# Side-chain replacements in an antibody against a KTSC domain protein

The target was a KTSC domain-containing protein from Nocardiaceae, and the binder was an antibody Fv.

Target sequence: MNLIPIPQSTNVLAAGYEPTTSTLVVEFHKNRRYSYADVPIALFHELTDGHPHPWTRTGPRIKAHVATPIH

Starting antibody: VH: EVQLVESGGGLVQPKGSLKLSCAASGFTFSDYYMNWVRQAPGKGLEWVARIFNKKLNYATYYADSVKDRFTISRDDSQSMLYLQMNNLKTEDTAMYYCVRDNYDFGRGGYPIYLAYWGQGTLVTVSA VL: DIQMTQSTSSLSASLGDRVTISCRASQDISKYLNWYQQKPDGTVKVLIYYASNLDSGVPSRFSGSGSGTDYSLTISNLEQEDIATYFCQQFYGFRLTFGGGTKLEIK

In silico complex, binder last:
């Protein structure tokens, strides 16, 4: 999975999306990654669209999905 | 400037086939999602198919009305979008537009919408 | 698929009127909805993105609102150039769908 850098975020380094499984992967600082199940692709696009404060804007909605820590 | 030029439309009989092409210029084609949208005469807009870019593994999605009959594809080296249309039906008669999404993964900060439309190519399916 | 319903297929209004065009989604689409204008010559442009944001260069008499399943486009102070067909379009999922369109005529 290719992760897209999110340089305007203080909390998120990068995010990726797998369309066949609707799985969002978010990479946080300190090598923390989470997968989120059944995330609509529109939410991945909103997280990665370049607007300021991307995690503040999208994080509560993303965290409503089942999360699994990954490495 | 962004340009999208469709070609390959024409008159075809039911159960026939056509392949539409769209030549793109004025932008880095490989960075963008691409779509086909159609409009039957006197009717509304209907999204037909989307192909994502390499970052999303060139995933493809189709409207139910064309699934298993149409195939969207792209050639990033030639900046070309294609639509292979098989088993054509009279209800496929429409103007077909090549359409680029505005989404660029944050480089321009643009929201996702169908921003750039070609002039269209007419497909007529008639006995 | 997410069905988008514009229950009004055509509207007639007078210059200067305020008009509201409705759009309903078959499920919650979380404001992932755009509004497009198609002029009589067939050209299409976006007016409103993400339910309520005005695209660059679009007159401020256009506005969008809504959440969940129910969305609307409002045109204040109608002008002659607003003769067009208006489409809502969801981008919540992988498969995009348009509403059936609402044709606006000036009487």
């Amino acid at each position: 999975m290719n992760l897209i850098p999110i340089p305007q975020s203080t909390n998120v380094l990068a995010a990726g999306y797998e369309p066949t499984t609707s799985t969002l992967v978010v990479e946080f600082h300190k090598n923390r990654r989470y997968s989120y199940a059944d995330v609509p692709i529109a939410l991945f696009h909103e997280l990665t669209d370049g607007h300021p404060h991307p995690w503040t804007r999208t994080g509560p909605r993303i965290k409503a999905h089942v999360a699994t820590p990954i490495h | 400037e962004v340009q999208l030029v469709e070609s390959g439309g024409g008159l075809v009989q039911p159960k026939g086939s056509l392949k539409l092409s769209c030549a793109a210029s004025g932008f880095t084609f490989s960075d963008y999602y691409m779509n086909w949208v159609r409009q039957a005469p006197g009717k509304g807009l209907e999204w037909v198919a989307r192909i994502f870019n390499k970052k999303l593994n060139y995933a493809t999605y189709y409207a139910d009305s064309v699934k298993d009959r149409f195939t969207i594809s792209r050639d990033d080296s030639q900046s070309m979008l294609y639509l292979q249309m098989n088993n054509l039906k009279t209800e496929d008669t429409a103007m077909y537009y090549c359409v680029r999404d505005n989404y660029d993964f944050g480089r321009g900060g643009y929201p996702i919408y169908l921003a750039y439309w070609g002039q269209g190519t007419l497909v007529t399916v008639s006995a | 698929d997410i069905q988008m319903t514009q229950s009004t297929s055509s509207l007639s209004a007078s210059l200067g009127d305020r008009v509201t065009i409705s759009c309903r989604a078959s499920q919650d689409i979380s404001k992932y909805l755009n509004w497009y204008q198609q002029k009589p010559d067939g050209t299409v442009k976006v007016l409103i993105y993400y339910a309520s944001n005005l695209d660059s260069g679009v007159p401020s008499r256009f506005s969008g609102s809504g959440s969940g399943t129910d969305y609307s486009l409002t045109i204040s102070n109608l002008e002659q150039e607003d003769i067009a067909t208006y489409f809502c379009q969801q981008f919540y999922g992988f498969r995009l769908t348009f509403g059936g369109g609402t044709k606006l005529e000036i009487k």

The site centred on a helical stretch of the target from Ile41 to Thr48, bordered by Pro40 and Asp49, and extended to Ile4, Tyr17, Pro19 and Arg61. Heavy-chain residues are prefixed H: and light-chain residues L:, while target residues have no prefix. Numbering is sequential along each chain and follows no antibody scheme.

All structures and binding outcomes here were predicted by computation, and none was measured. Each trial was built on, and compared with, the best design up to that point, called the working design.

## Trial 1: H:Asn57→Leu and L:Tyr92→Phe

With H:Asn57→Leu and L:Tyr92→Phe, predicted binding was reduced. H:Asn57 in CDR-H2 had grazed Glu18, and L:Tyr92 in CDR-L3 had rested against Pro40. Both replacements removed polar groups, but the variant could not be placed reliably on the target, so the contacts did not reveal the cause. The starting antibody remained the working design.

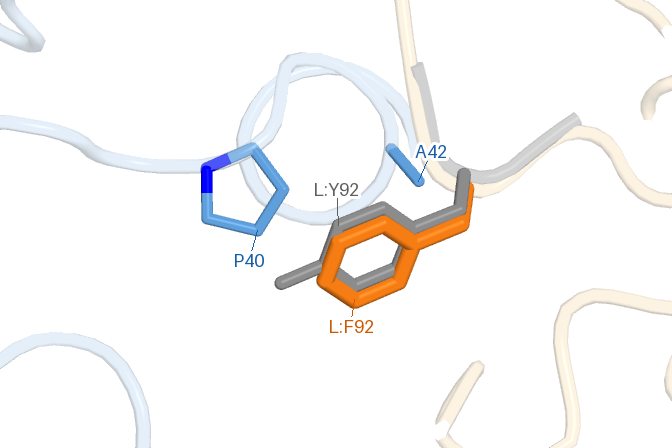
L:Tyr92→Phe near Pro40 and Ala42, with the old side chain gray, the new one orange and target residues blue. These views use one predicted model apiece and draw its polar contacts as dashes; the discussion ignores those that don't recur across predictions.

## Trial 2: L:Tyr32→Phe and L:Phe94→His

The pair L:Tyr32→Phe and L:Phe94→His scored below the working design and was dropped. L:Tyr32 in CDR-L1 had lain against Ala42 and Glu46 and hydrogen-bonded to Glu46 and Arg61. Phenylalanine lacks the hydroxyl for such bonds. L:Phe94 in CDR-L3 had covered Tyr17, Pro19 and Ile41, a largely nonpolar patch that histidine might suit less well. Either could have mattered, and the variant's pose was uncertain.

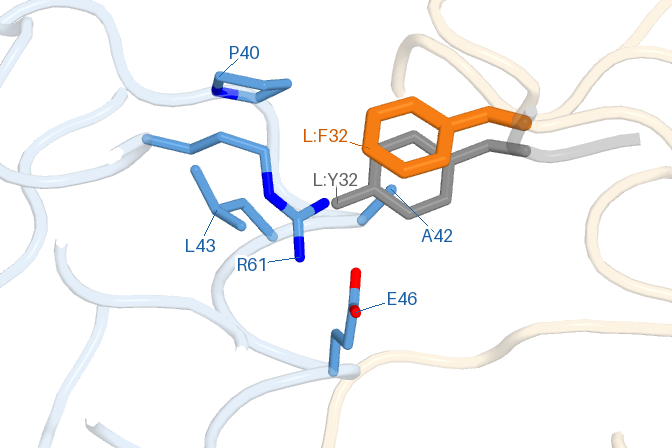
L:Tyr32→Phe near Ala42, Glu46 and Arg61, with the variant laid onto the earlier design's pose.

## Trial 3: H:Tyr103→Phe

H:Tyr103→Phe came out ahead in the prediction and became the working design. In CDR-H3, the tyrosine had pressed against His45 and Asp49 and hydrogen-bonded to Thr48 and the His45 backbone. Phenylalanine gave up the bonds but kept the ring contacts. Elsewhere, H:Phe105 gained contact with Thr48, and H:Asn57 bonded to Asn2.

A buried hydroxyl must repay the cost of leaving water. This one may not have done so, or its removal may have let the loop settle more closely.

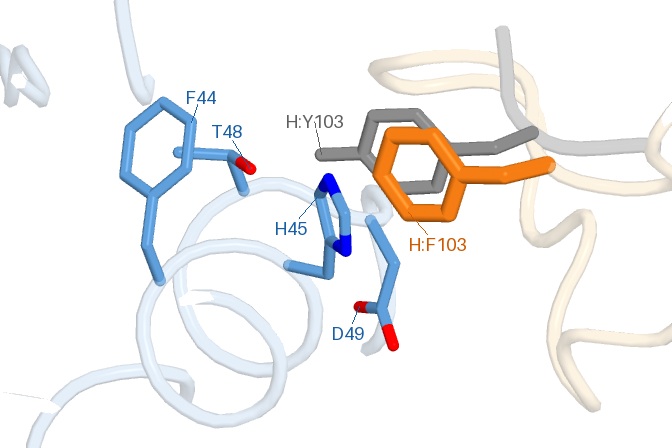
H:Tyr103→Phe beside Phe44, His45, Thr48 and Asp49.

## Trial 4: H:Ile112→Leu and L:Phe94→Ser

Predicted affinity was higher with H:Ile112→Leu and L:Phe94→Ser, and both were carried forward. At H:112 in CDR-H3, leucine leaned on His45 as isoleucine had. L:Phe94, by then resting only on Pro19, gave way to a serine that just brushed Pro19 and Ile41. These contacts did not explain the gain, but they showed that a ring at L:94 was dispensable in this combination.

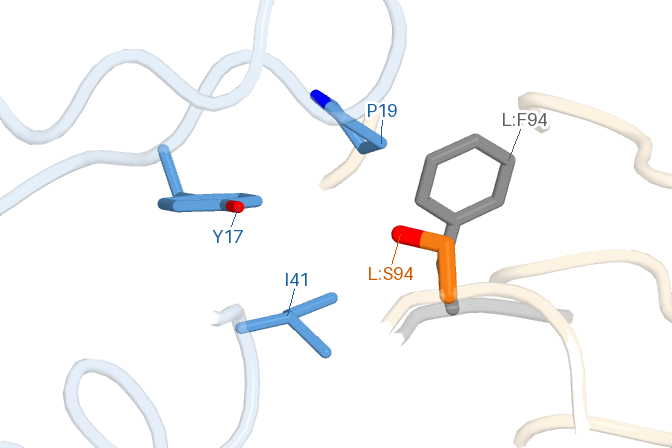
L:Phe94→Ser near Tyr17, Pro19 and Ile41.

## Trial 5: H:Lys55→Gly and H:Phe103→His

Combining H:Lys55→Gly with H:Phe103→His ranked far worse, and neither was kept. H:Lys55 in CDR-H2 had touched Ile4 and bonded to Asn2 through its backbone. Glycine removes the side chain and tends to loosen a loop, while histidine offered His45 and Asp49 a smaller, more polar ring than phenylalanine. With no dependable pose, the two effects could not be separated.

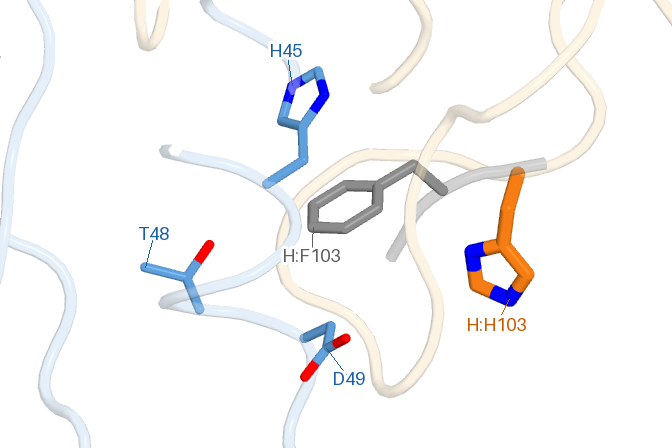
H:Phe103→His beside His45, Thr48 and Asp49.

## Trial 6: H:Phe52→Ser and L:Gly93→Met

H:Phe52→Ser with L:Gly93→Met came out behind in the prediction and was set aside. H:Phe52 in CDR-H2 had covered Ile41, whereas serine made no lasting contact. In CDR-L3, glycine had skimmed Ile41, and methionine reached Pro40.

H:Leu56 gained contact with Ile4 and the framework residue H:Tyr61 with Ile41. However, H:Tyr61 lost its hydrogen bonds to the Pro19 and Thr20 backbone, and H:Lys54 lost its bond to Asn2. The new nonpolar contacts apparently did not make up for the missing ring and bonds.

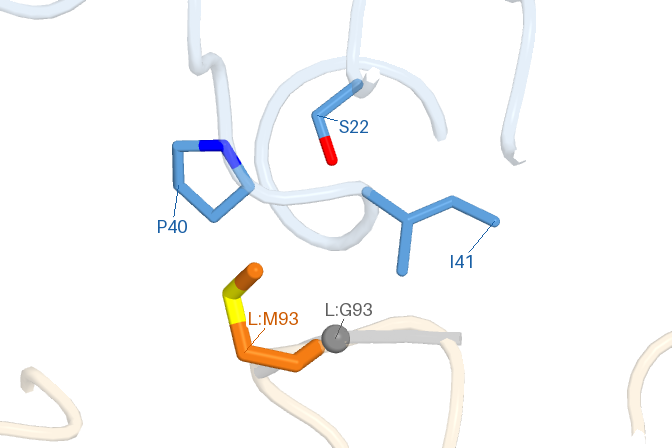
L:Gly93→Met near Ser22, Pro40 and Ile41.

## Trial 7: L:Tyr32→Asp

On its own, L:Tyr32→Asp scored far below the working design, leaving the tyrosine in place. No trustworthy pose emerged. Aspartate is probably too short to reproduce the ring contact with Ala42 and Glu46 or the bonds to Glu46 and Arg61, and it would bring negative charge near Glu46. Together with trial 2, this suggested that both ring and hydroxyl were useful here.

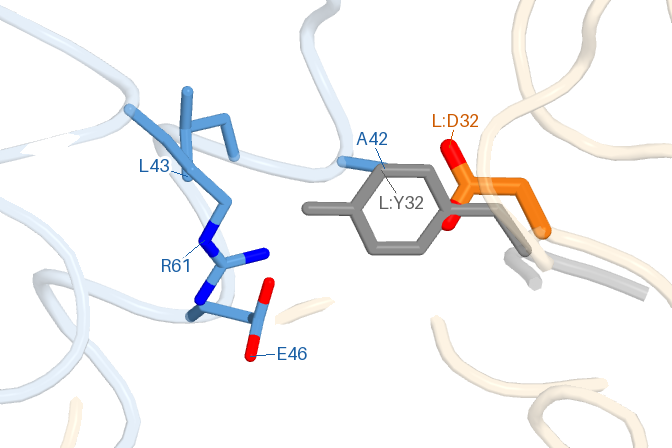
L:Tyr32→Asp near Ala42, Glu46 and Arg61, with the variant laid onto the earlier design's pose.

## Trial 8: H:Gly108→Pro and L:Lys31→Asp

Predicted binding was improved by H:Gly108→Pro and L:Lys31→Asp, which both entered the working design. H:Gly108 in CDR-H3 had made a backbone hydrogen bond with Asp49. Proline lost that bond but settled against Gly50 and His51, and may have stiffened the loop. L:31 in CDR-L1 had no persistent target contact before or after, though its charge reversal could have acted at a distance. Neither replacement was tested alone.

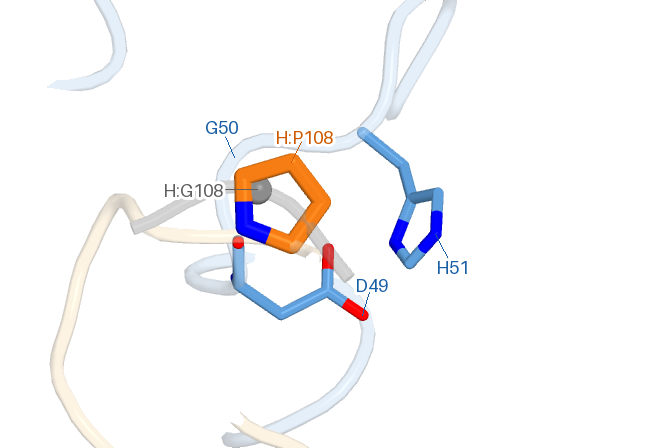
H:Gly108→Pro beside Asp49, Gly50 and His51.

## Trial 9: H:Lys54→Leu and H:Phe103→Asn

Predicted affinity was much lower with H:Lys54→Leu and H:Phe103→Asn, so the working design stood. H:Lys54 in CDR-H2 had bonded to Asn2 through its backbone, which leucine could in principle also do. Asparagine removed the broad ring lying against His45 and Asp49. That made H:103 the likelier cause, although the replacements came together and the pose was unreliable.

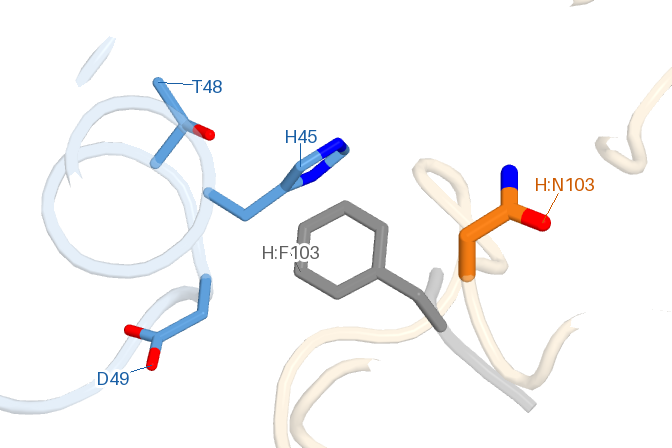
H:Phe103→Asn beside His45, Thr48 and Asp49.

## Trial 10: H:Phe103→Leu

The single replacement H:Phe103→Leu ranked far worse and was discarded. Leucine kept the position hydrophobic, yet the complex could no longer be modelled with confidence. Hydrophobicity alone thus seemed insufficient against His45 and Asp49. A flat, six-membered aromatic ring was what the tolerated tyrosine and phenylalanine shared, and what histidine, asparagine and leucine lacked.

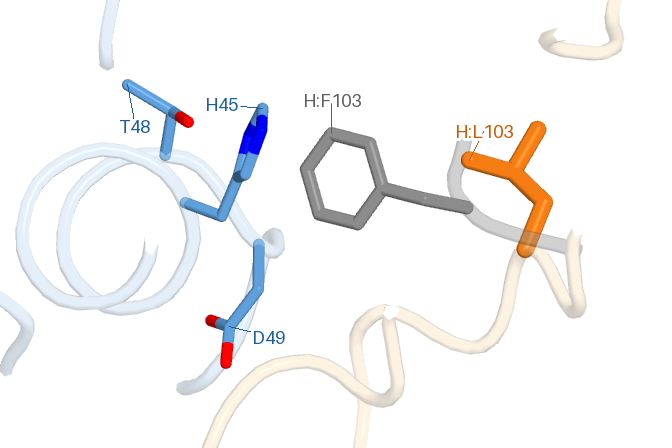
H:Phe103→Leu beside His45, Thr48 and Asp49.

## Trial 11: H:Pro108→Ala, H:Leu112→Asp and L:Tyr92→Leu

Together, H:Pro108→Ala, H:Leu112→Asp and L:Tyr92→Leu scored above the working design and were adopted. Alanine gave up contact with Gly50 but kept His51 and restored the backbone bond with Asp49, plausibly because it has the backbone NH that proline lacks. H:Asp112 exchanged a nonpolar contact with His45 for a hydrogen bond, a natural pairing of carboxylate and imidazole.

L:Leu92 preserved the tyrosine's contact with Pro40 and its backbone bonds with Ile41 and Ala42, while H:Leu56 gained contact with Pro19. No one replacement could be credited.

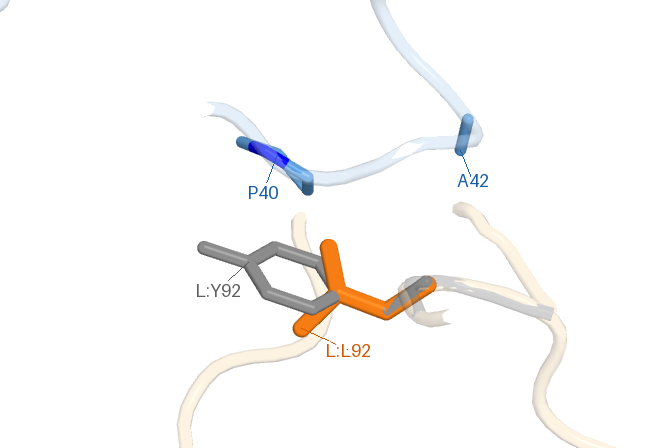
L:Tyr92→Leu near Pro40 and Ala42.

## Trial 12: H:Asp112→Arg

H:Asp112→Arg fell far behind in the prediction, and aspartate was retained. Instead of the aspartate's hydrogen bond to His45, arginine lay along that residue, bonded to its backbone and formed a salt bridge with Asp49. Meanwhile, L:Tyr50 lost contact with Glu46 and L:Phe91 with Ala42. The long side chain may have nudged the light chain off the helix, so an attractive local pairing came at a cost to the wider fit.

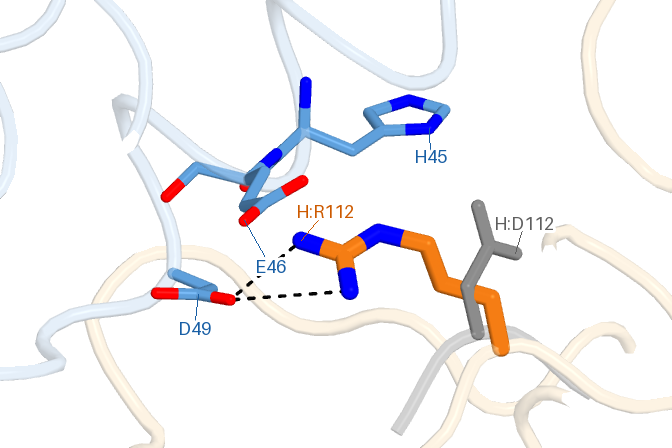
H:Asp112→Arg near His45, Glu46 and Asp49.

## Trial 13: H:Tyr33→Gly and H:Gly106→Asp

Predicted binding was greatly reduced by H:Tyr33→Gly and H:Gly106→Asp, and both were rejected. H:Tyr33 in CDR-H1 had supplied ring contact and a hydrogen bond to His45, while glycine held no stable contact. H:Gly106 in CDR-H3 had bonded backbone to backbone with Thr48. The antibody adopted a different pose, in which the aspartate only grazed Arg32. Losing a His45 partner or adding charge near Asp49 could each have unsettled the original arrangement.

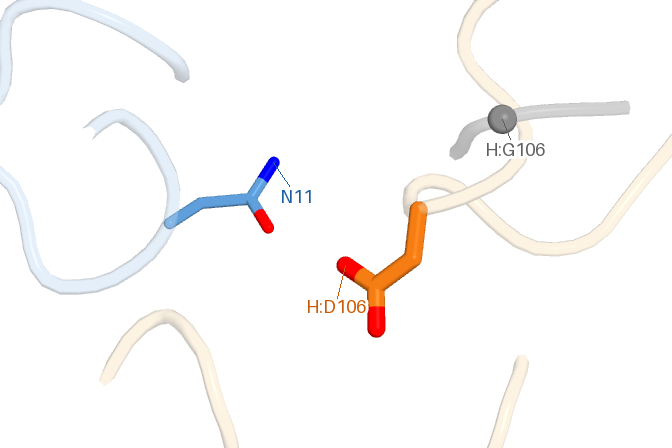
H:Gly106→Asp near Asn11, with the old binder laid onto the new pose.

## Trial 14: H:Gly106→Tyr and L:Tyr50→Asn

The variant carrying H:Gly106→Tyr and L:Tyr50→Asn ranked far worse and was not kept. The new tyrosine retained the backbone bond with Thr48, reached Ile4 and Pro5, and bonded to the Pro5 backbone. In CDR-L2, asparagine lost the contact that L:Tyr50 had made with Glu46. That loss may have outweighed the additions, or the loop may have needed glycine's flexibility.

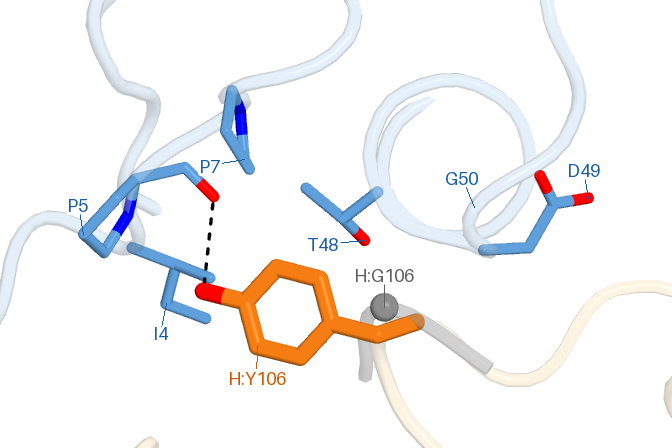
H:Gly106→Tyr near Ile4, Pro5, Thr48 and Asp49.

## Trial 15: H:Phe105→Val and H:Asp112→Asn

With H:Phe105→Val and H:Asp112→Asn, predicted affinity was far lower, and the working design was unchanged. H:Phe105 in CDR-H3 had spanned Ile4, Phe44 and Thr48, but valine reached only Ile4. Asparagine still hydrogen-bonded to His45, though without a charge. H:Asn57 gained a bond to Glu18, while H:Arg107 lost its backbone bond with Asp49 and L:Phe91 its contact with Ala42. An underfilled hydrophobic patch was a plausible cause, but the lost charge could also have contributed.

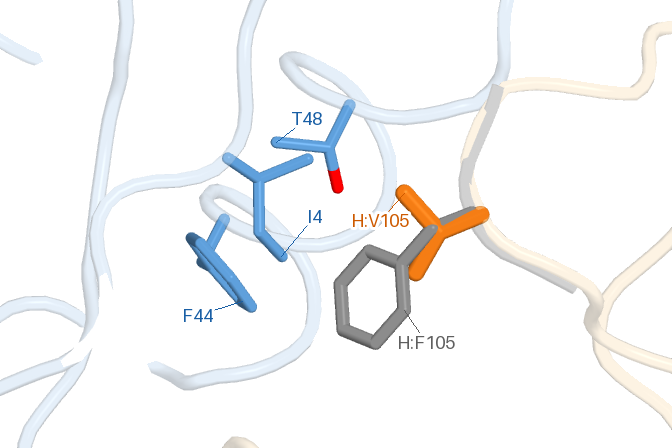
H:Phe105→Val beside Ile4, Phe44 and Thr48.

## Trial 16: H:Phe52→Trp, H:Ala108→Ser and H:Gly109→Trp

H:Phe52→Trp, H:Ala108→Ser and H:Gly109→Trp together scored far below the working design and were dropped. H:Trp52 kept the contact with Ile41 and added Pro19. In CDR-H3, H:Trp109 lay against Asp49 and His51, where glycine had merely brushed His51.

H:Ser108, however, only skimmed Asp49 and Gly50, losing alanine's backbone bond with Asp49 and its His51 contact. H:Arg107 also lost its Asp49 bond, and L:Tyr32 and L:Tyr50 no longer rested on Glu46. The added bulk may have displaced established contacts.

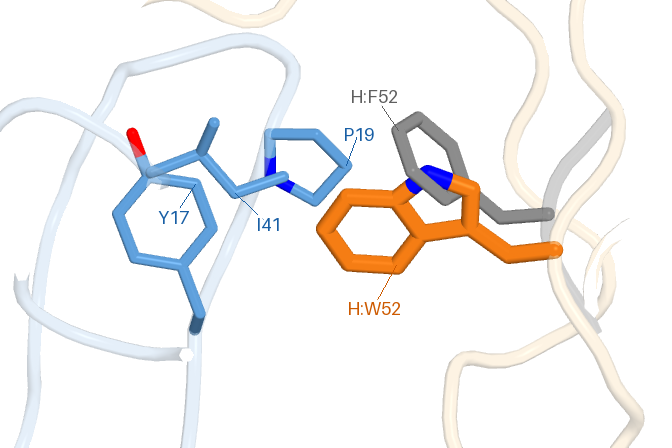
H:Phe52→Trp near Tyr17, Pro19 and Ile41.

## The final design

The best design overall came from trial 11. It ranked far better than the start, with a confidently predicted interface, and carried H:Tyr103→Phe, H:Gly108→Ala, H:Ile112→Asp, L:Lys31→Asp, L:Tyr92→Leu and L:Phe94→Ser.

Final antibody: VH: EVQLVESGGGLVQPKGSLKLSCAASGFTFSDYYMNWVRQAPGKGLEWVARIFNKKLNYATYYADSVKDRFTISRDDSQSMLYLQMNNLKTEDTAMYYCVRDNFDFGRAGYPDYLAYWGQGTLVTVSA VL: DIQMTQSTSSLSASLGDRVTISCRASQDISDYLNWYQQKPDGTVKVLIYYASNLDSGVPSRFSGSGSGTDYSLTISNLEQEDIATYFCQQFLGSRLTFGGGTKLEIK

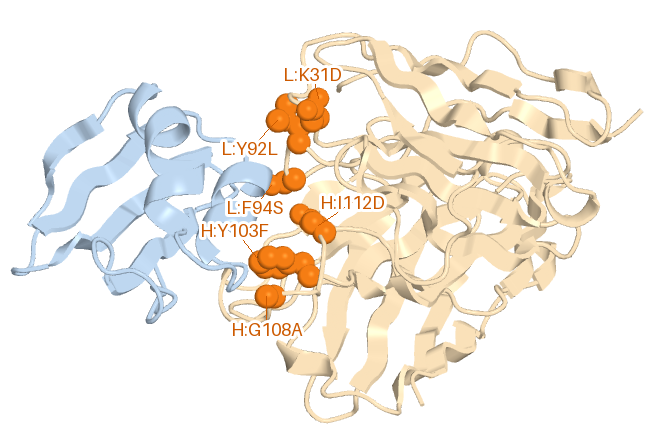
The final complex, with the target pale blue, the antibody pale orange and side chains that differ from the start as orange spheres.

## What this target wants from a binder

The predictions favored surrounding His45 with phenylalanine at H:103, tyrosine at H:33 and a short side chain at H:112, where aspartate offered a hydrogen bond. They favored tyrosine at L:32 for Glu46 and Arg61. Evidence from combined replacements also supported H:Phe105 across Ile4, Phe44 and Thr48, H:Phe52 on Ile41, and L:Tyr50 on Glu46.

Small residues at H:106 and H:108 accompanied backbone bonds with Thr48 and Asp49 in the best design, though proline also served at H:108. L:92 accommodated leucine, and L:94 serine.

The clearest things to avoid were leucine at H:103, aspartate at L:32 and arginine at H:112. More broadly, the predictions disfavored new contacts gained while the light chain lost its hold on Ala42 or Glu46.